Client: The target is a carboxypeptidase regulatory-like domain-containing protein from Planctomycetia.

Target sequence: MIQRISRATVCIMLAGCLTTFTACSTKPSYQEVEIYPTSGSVTVKGEPAYGAVVILHPQGDVGMTKGNRVFAKVKEDGTFAMTTYITEDGAPAGEYLATVIWPLDPNARGPSPDRLRGKYATASQSDLTVMVEEGENQIPPWEL

Starting minibinder: DEIEAEIRRLVEALGAGRPRAEIARLLDALADSFDEEFLRRFRELLLSGTGRLSARQVERKVRILDQYRLLRRTGYDPDPAAYADEFRAVLAQ

Here is the predicted structure of the unmutated complex.
């Protein structure tokens, strides 16, 4: 997208000599995109999945800069709200596959065995779809 | 979350302009939660200096570091360069 081109990007300025369109600085932007509240819950055989990590993997370009991800930590009551830039602020609009990893040792500093044994650990193995639209989004409860 | 609390202390100290030795000690306490490549990039970033951070900038920088270590702990392989770049970008504002 972004540098991609067509965006009329051609920002007319390309007409200048090769220098002037530098004004289209693609910017270093950590430019933020619009985000919308997005929440849900996770239980496994009736137990809140406290300490699980939920990650939303976009199925298309949602406009986020590289290196940022939409994630949540599951609370003691099994609920979670997605974080993109600051705690529980939401997620960009778009379609996602969600992954869920529930560490056996939530305090480990390195990888910990997944209590779900990898069933939802990668987008290719997960069937947890999430659609985020403008407005408030409540993901149907996941009973995994 | 003790690791998140440690991260917050580091970012708050950075945003308050605390002495570099204090920042270094706070970072060293977190070394086990990050990989060597990220730490190398992060230390280089700190050498360029920082300004004061607003409360919102602190929260955003805390989220960047907390997300990185959570991804690492859950077996993802976060890109150290991308996360360091995002951290720096918030620093400028």
């Amino acid at each position: 997208m972004i540098q991609r081109i067509s965006r009329a990007t051609v920002c007319i300025m390309l007409a200048g000599c090769l220098t002037t369109f530098t004004a289209c600085s693609t910017k270093p932007s950590y430019q933020e995109v619009e985000i919308y509240p997005t929440s849900g819950s996770v239980t496994v055989k009736g137990e809140p999945a406290y300490g699980a990590v939920v990650i939303l993997h976009p199925q298309g370009d949602v406009g986020m800069t590289k290196g940022n991800r939409v994630f949540a930590k599951v609370k003691e009551d099994g609920t979670f709200a997605m974080t993109t830039y600051i705690t529980e602020d939401g997620a960009p609009a778009g379609e996602y596959l969600a992954t869920v990893i529930w560490p056996l040792d939530p305090n480990a500093r390195g990888p910990s065995p997944d209590r779900l044994r990898g069933k939802y650990a990668t987008a290719s193995q997960s069937d947890l779809t999430v659609m985020v639209e403008e407005g408030e989004n409540q993901i149907p409860p996941w009973e995994l | 979350d003790e690791i998140e609390a440690e991260i917050r202390r580091l970012v708050e100290a950075l945003g308050a302009g605390r002495p570099r030795a204090e920042i270094a000690r706070l970072l060293d306490a977190l070394a086990d939660s990050f990989d060597e490549e990220f730490l190398r990039r992060f230390r280089e970033l700190l050498l360029s200096g920082t300004g004061r951070l607003s409360a919102r900038q602190v929260e955003r920088k805390v989220r960047i570091l907390d997300q990185y270590r959570l991804l690492r702990r859950t077996g993802y392989d976060p890109d150290p360069a991308a996360y360091a770049d995002e951290f720096r970008a918030v620093l400028a504002q």

Consultant: Every structure and binding effect discussed here is a computed prediction, not an experimental finding.

Client: The first step is R to P at position 69, in binder helix 4, where the arginine sits near the like charge of target K73. Relative to the starting design, would that be expected to raise or lower binding?

Consultant: Neither; binding is predicted to stay about level, so the start remains the running best. Proline makes no steady contact, the binder shifts, and its D1 and E4 lose salt bridges to target K73. Those losses may offset any relief from repulsion.

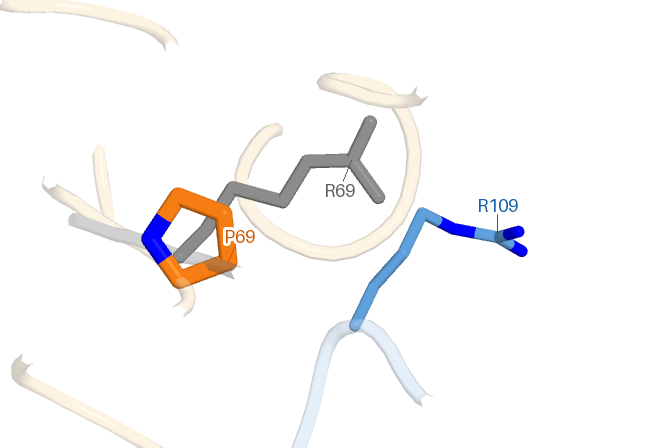
R to P at position 69 with target R109, the old binder laid onto the new pose; the old side chain is gray, the new one orange and target residues blue. Here and below, any dashes link polar atoms that lie close in one sampled model; the description keeps to bonds found in a majority of the models.

Client: Binder L71, in helix 4, rests against target I55 and R69. What is the impact of L to F at position 71?

Consultant: Predicted binding strength is essentially unaffected, and leucine stays. Phenylalanine touches the same two residues, so its larger ring apparently adds little.

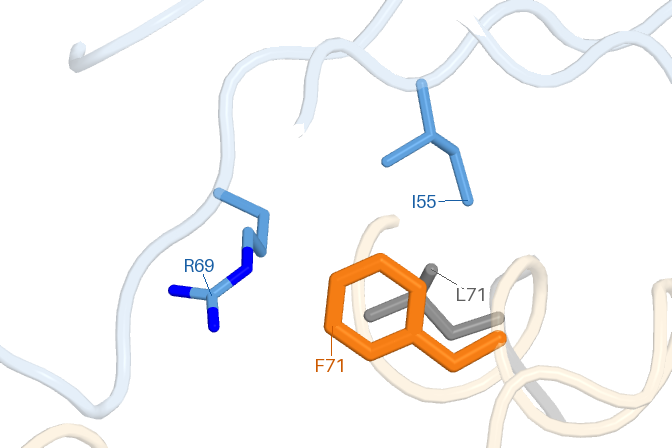
L to F at position 71, with target I55 and R69.

Client: Does binding rise after T to V at position 74? This helix 4 threonine lies against target V53 and I101.

Consultant: Yes, it is predicted to rise, and this becomes the running best. Valine keeps both contacts. It has a similar shape but a methyl in place of the hydroxyl, which probably suits these two hydrophobic neighbours better.

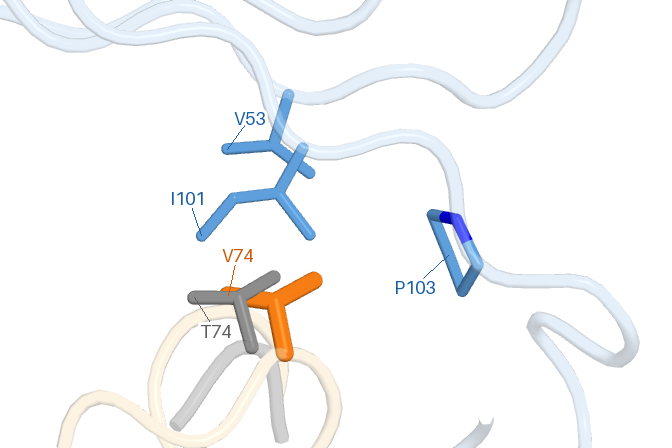
T to V at position 74, with target V53, I101 and P103.

Client: Binder loop residue Y76 touches target I55 and H57, and hydrogen-bonds to H57, T99 and the A121 backbone. Would Y to A at position 76 bind more weakly than the running best, or more strongly?

Consultant: More strongly, by prediction, so alanine is carried forward. It only grazes target I55, but binder E4 and E6 gain salt bridges to target K73 and R109. Removing the bulky ring may let the binder settle better, despite the lost hydrogen bonds.

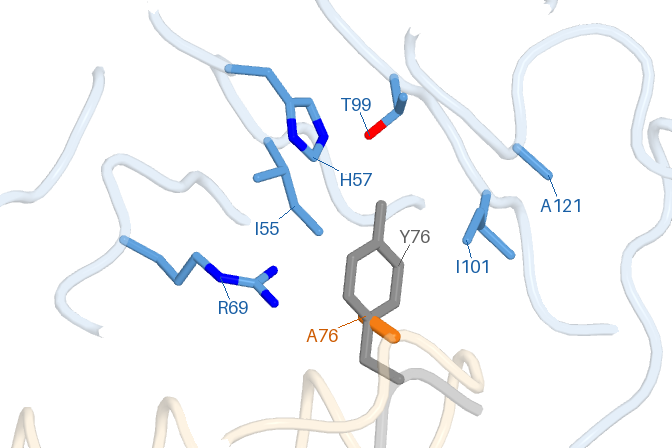
Y to A at position 76, with target I55, H57, T99 and A121.

Client: Binder R60, in helix 4, forms a salt bridge with target E32, hydrogen-bonds to Y30 and touches Y85 and I86. Can I order R to V at position 60 without losing binding?

Consultant: Predicted binding holds steady, though the running best keeps arginine. Valine merely brushes target Y30, Y85 and I86, and the pose moves. The contacts don't explain why so much loss costs so little.

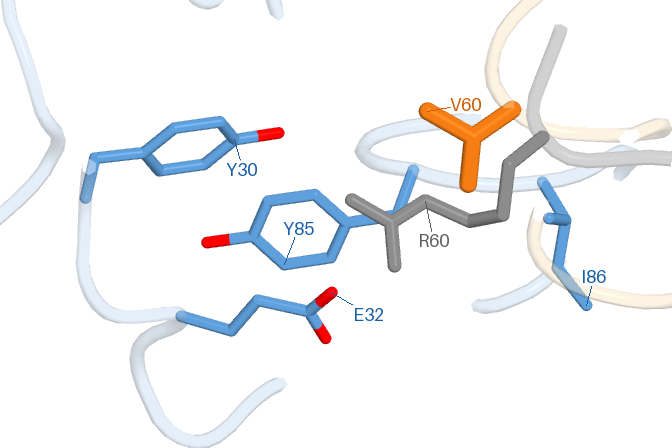
R to V at position 60, with target Y30, E32, Y85 and I86.

Client: In binder helix 5, A89 sits against target Y30. Would A to R at position 89 raise or lower binding?

Consultant: The prediction is lower, so it is not adopted at this step. Arginine still touches target Y30, and binder D1 gains a salt bridge to target K73, leaving the decline unexplained.

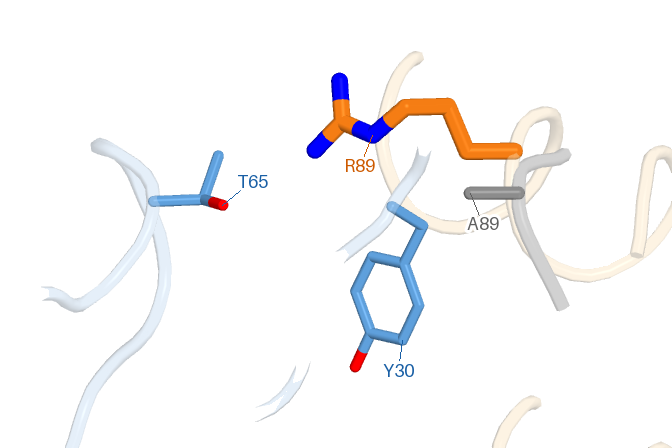
A to R at position 89, with target Y30 and T65.

Client: What is the impact of R to Q at position 73 together with A to R at position 89? Binder A89 touches target Y30. Binder R73, in helix 4, touches target loop residues P103, N107 and A108, and hydrogen-bonds to the backbone of P106, A108 and S112.

Consultant: Predicted binding strength increases, and both substitutions enter the running best. Glutamine keeps those hydrogen bonds and lies against target P103 and P106, while R89 stays on target Y30. Binder S33 also gains a backbone hydrogen bond to target R109.

Since the substitution at 89 does worse alone, the gain probably depends on glutamine, by itself or through the pairing. A shorter, neutral side chain may fit this loop better.

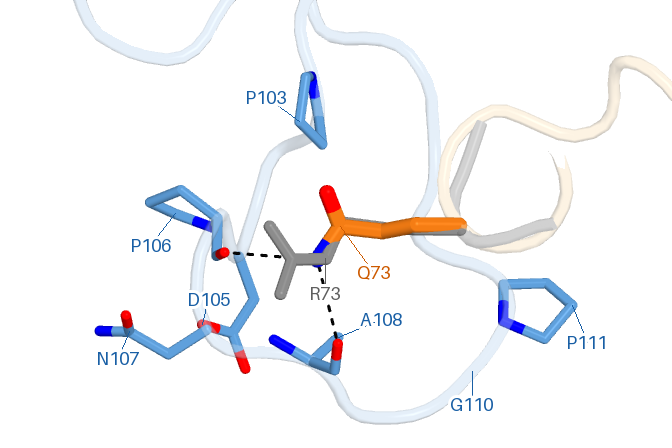
R to Q at position 73, with target P103, P106, N107 and A108.

Client: Binder Q67, in helix 4, hydrogen-bonds to target N68 and the R69 backbone, and rests on target R69 and F71. Would Q to V at position 67 be weaker or stronger?

Consultant: Far weaker in the prediction, so glutamine stays. Valine still touches target R69 and F71, but its side chain cannot hydrogen-bond, and the binder shifts. The amide likely helps anchor the helix.

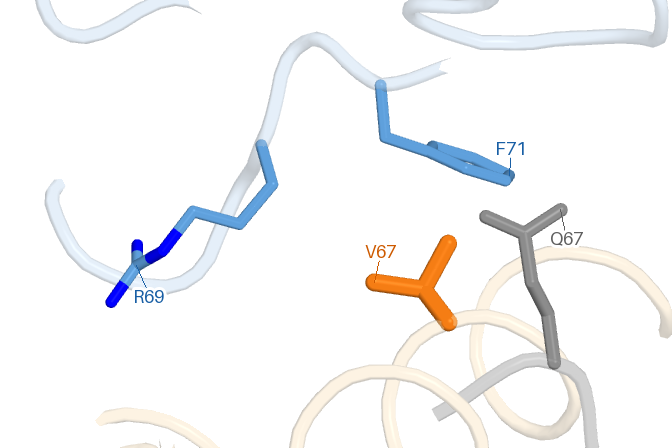
Q to V at position 67, with target R69 and F71 and the old binder laid onto the new pose.

Client: Can I order Q to G at position 67, replacing that same hydrogen-bonding glutamine, without worrying about binding?

Consultant: No, binding is expected to drop sharply, and glutamine again stays. Glycine scarcely reaches target F71, and the pose moves. With or without packing here, the design suffers, which points to the missing hydrogen bonds; glycine may also loosen the helix.

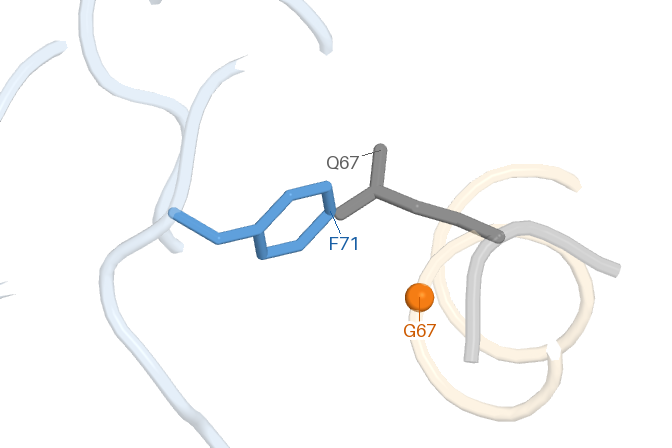
Q to G at position 67, with target F71 and the old binder laid onto the new pose.

Client: Binder A82, in helix 5, touches target K66. Does binding rise after A to W at position 82?

Consultant: No, modelled binding falls steeply, and alanine is kept. Tryptophan lies on target G67 and N68, while binder Y83 loses contact with G67 and binder Q67 loses its bond to N68. The large ring seems to crowd its neighbours off this loop.

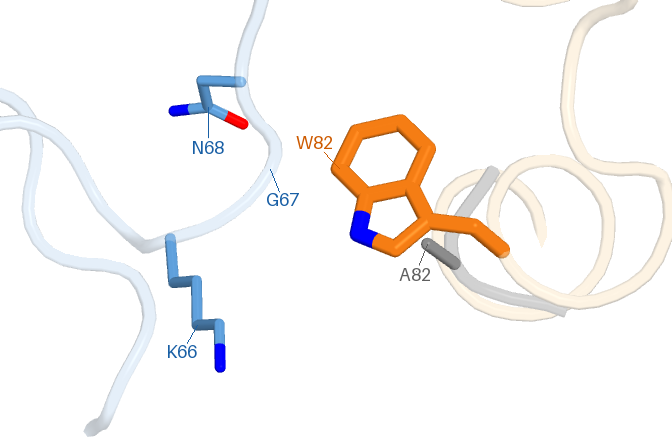
A to W at position 82, with target K66, G67 and N68.

Client: Binder S33, in helix 2, shares a backbone-to-backbone hydrogen bond with target R109. Would S to V at position 33 be weaker or stronger?

Consultant: Weaker, as computed, so serine remains. Valine leans on target R109 without that bond, and binder R72 also loses its bond to the R109 backbone. The branched side chain may disturb the close approach both bonds need.

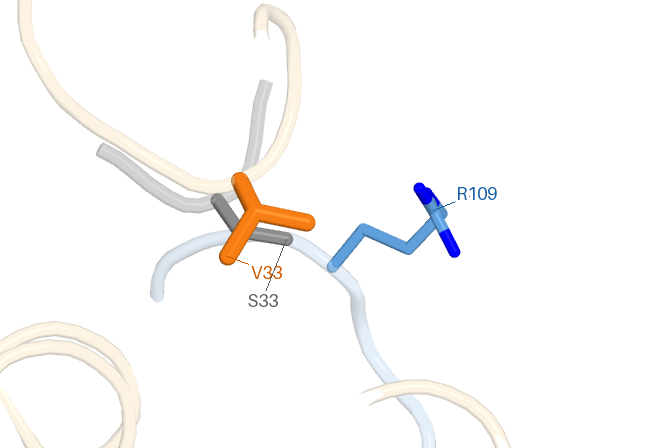
S to V at position 33, with target R109.

Client: Can I order R to D at position 60 with L to K at position 71 without losing binding? Binder R60 now hydrogen-bonds to target Y30 and touches Y85; binder L71 touches target I55 and R69.

Consultant: No, predicted binding drops heavily, and neither is kept. Aspartate still bonds to target Y30, and lysine retains I55 but loses R69. An acid near target E32 could be costly, as could a positive charge beside target I55 and R69, but this step cannot separate the two.

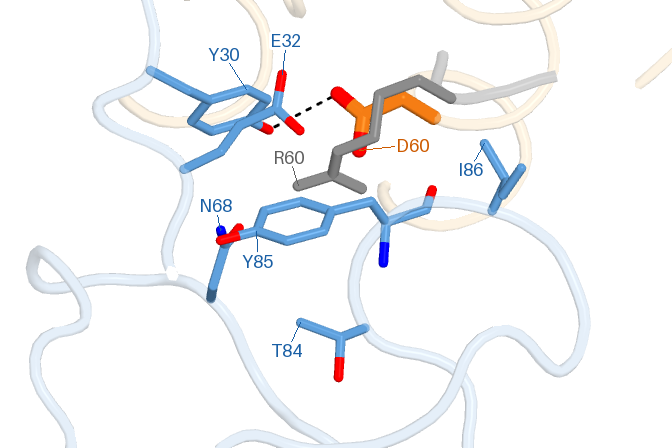
R to D at position 60, with target Y30, E32, Y85 and I86.

Client: Binder R56, in helix 4, forms a salt bridge with target E32 and touches I86, while binder R60 meets target Y30 and Y85. Would R to M at both positions 56 and 60 raise or lower binding?

Consultant: It is expected to lower it greatly, so both arginines stay. Neither methionine holds a lasting contact, and the binder shifts. Valine at 60 is tolerated in an earlier design, so perhaps one arginine near target E32 suffices, though position 56 is not changed alone.

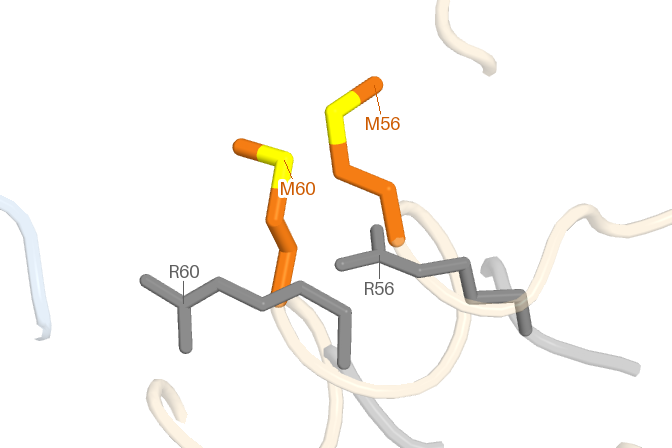
R to M at positions 56 and 60, the old binder laid onto the new pose, with no target residue close enough to draw.

Client: Binder R89 rests on target Y30. What is the impact of R to I at position 89?

Consultant: Modelled binding strength decreases, and arginine is retained. Isoleucine touches target Y30 too, while binder helix 1 loses contacts with target K73 and R109. Alanine, arginine and isoleucine all reach Y30, so that contact alone doesn't explain their differences.

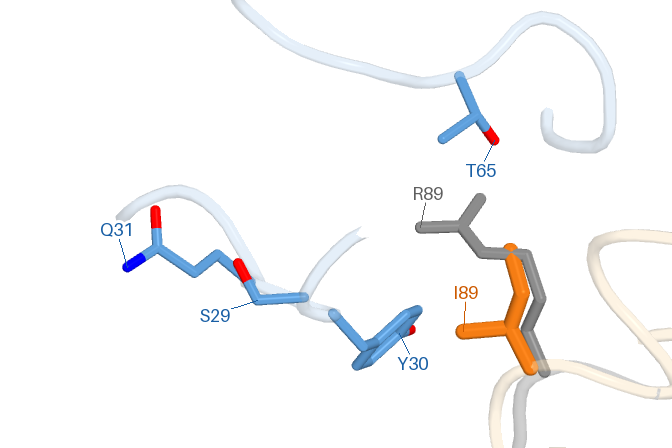
R to I at position 89, with target S29, Y30, Q31 and T65.

Client: Binder E86, in helix 5, hydrogen-bonds to target T65 and touches G67. Does binding rise after E to V at position 86?

Consultant: No, it is predicted to fall a long way, so glutamate stays. Valine touches target Y30 and G67 but cannot bond to T65, and binder S33 loses its bond to target R109. Nonpolar contact seems a poor replacement for this polar anchor.

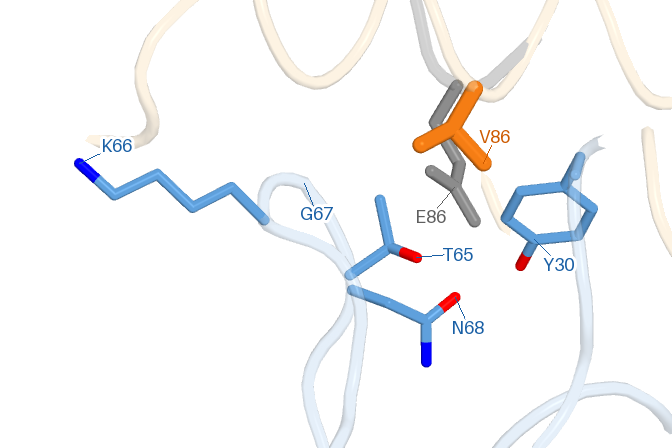
E to V at position 86, with target Y30, T65 and G67.

Client: Binder E59, in helix 4, touches target I86 and hydrogen-bonds to T87. Can I order E to Q at position 59 without losing binding?

Consultant: Yes, binding is expected to hold steady, and the running best is unchanged. Glutamine keeps the contact with target I86 without the T87 bond, suggesting that neither that bond nor the charge is essential.

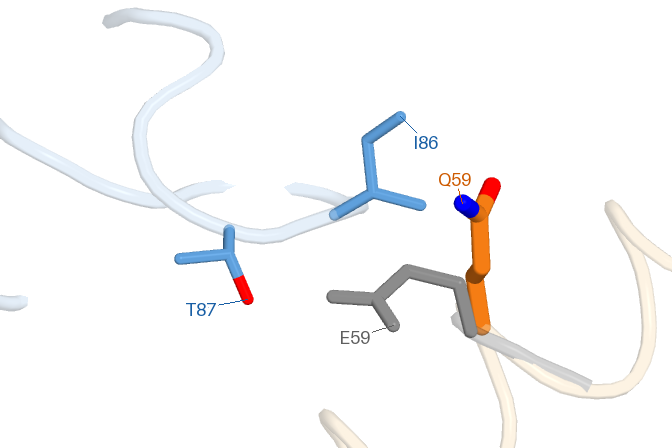
E to Q at position 59, with target I86 and T87.

Client: Binder F34, in a loop, only skims target R109. Would F to Y at position 34 be weaker or stronger?

Consultant: Probably neither; predicted binding is roughly equal, and phenylalanine stays. Tyrosine is just as marginal against target R109, so its hydroxyl apparently finds no useful partner.

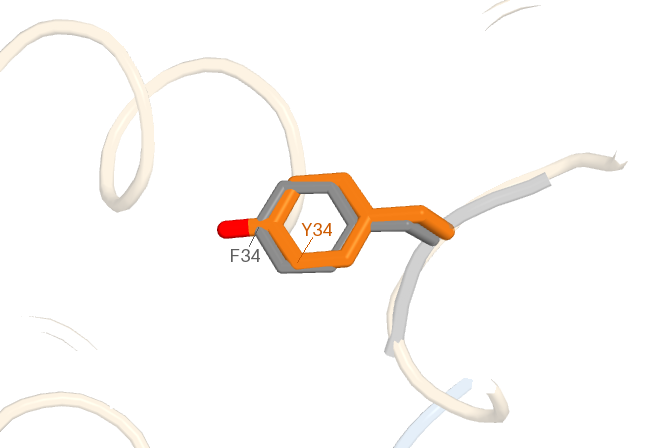
F to Y at position 34, with no target residue close enough to draw.

Client: Which design is best overall?

Consultant: The one carrying T to V at position 74, Y to A at position 76, R to Q at position 73 and A to R at position 89. It is predicted to be far better than the start, with a confidently modelled interface.

Final sequence: DEIEAEIRRLVEALGAGRPRAEIARLLDALADSFDEEFLRRFRELLLSGTGRLSARQVERKVRILDQYRLLRQVGADPDPAAYADEFRRVLAQ

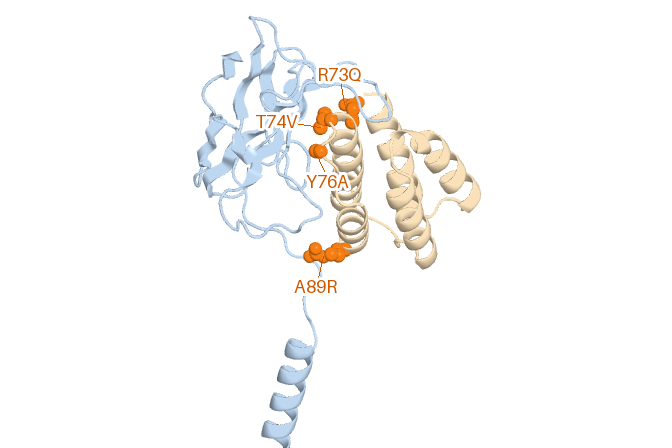
The whole final complex, with the target pale blue, the binder pale orange and side chains that differ from the start as orange spheres.

Client: What does this target want from a binder?

Consultant: The predictions favor an interface carried by binder helix 4. Glutamine at 67 bonds to target N68 and the R69 backbone, leucine or phenylalanine at 71 covers target I55, and valine at 74 meets target V53 and I101. Glutamine at 73, seen only alongside arginine at 89, suits the loop around target P106. Around this core, they favor glutamate at 86 for target T65, serine at 33 for the target R109 backbone, and small side chains at 76 and 82.

They argue against exchanging the polar residues at 33, 67 or 86 for valine, and against glycine at 67, tryptophan at 82 or isoleucine at 89. They also disfavor pairing aspartate at 60 with lysine at 71, or removing the arginines at 56 and 60 together.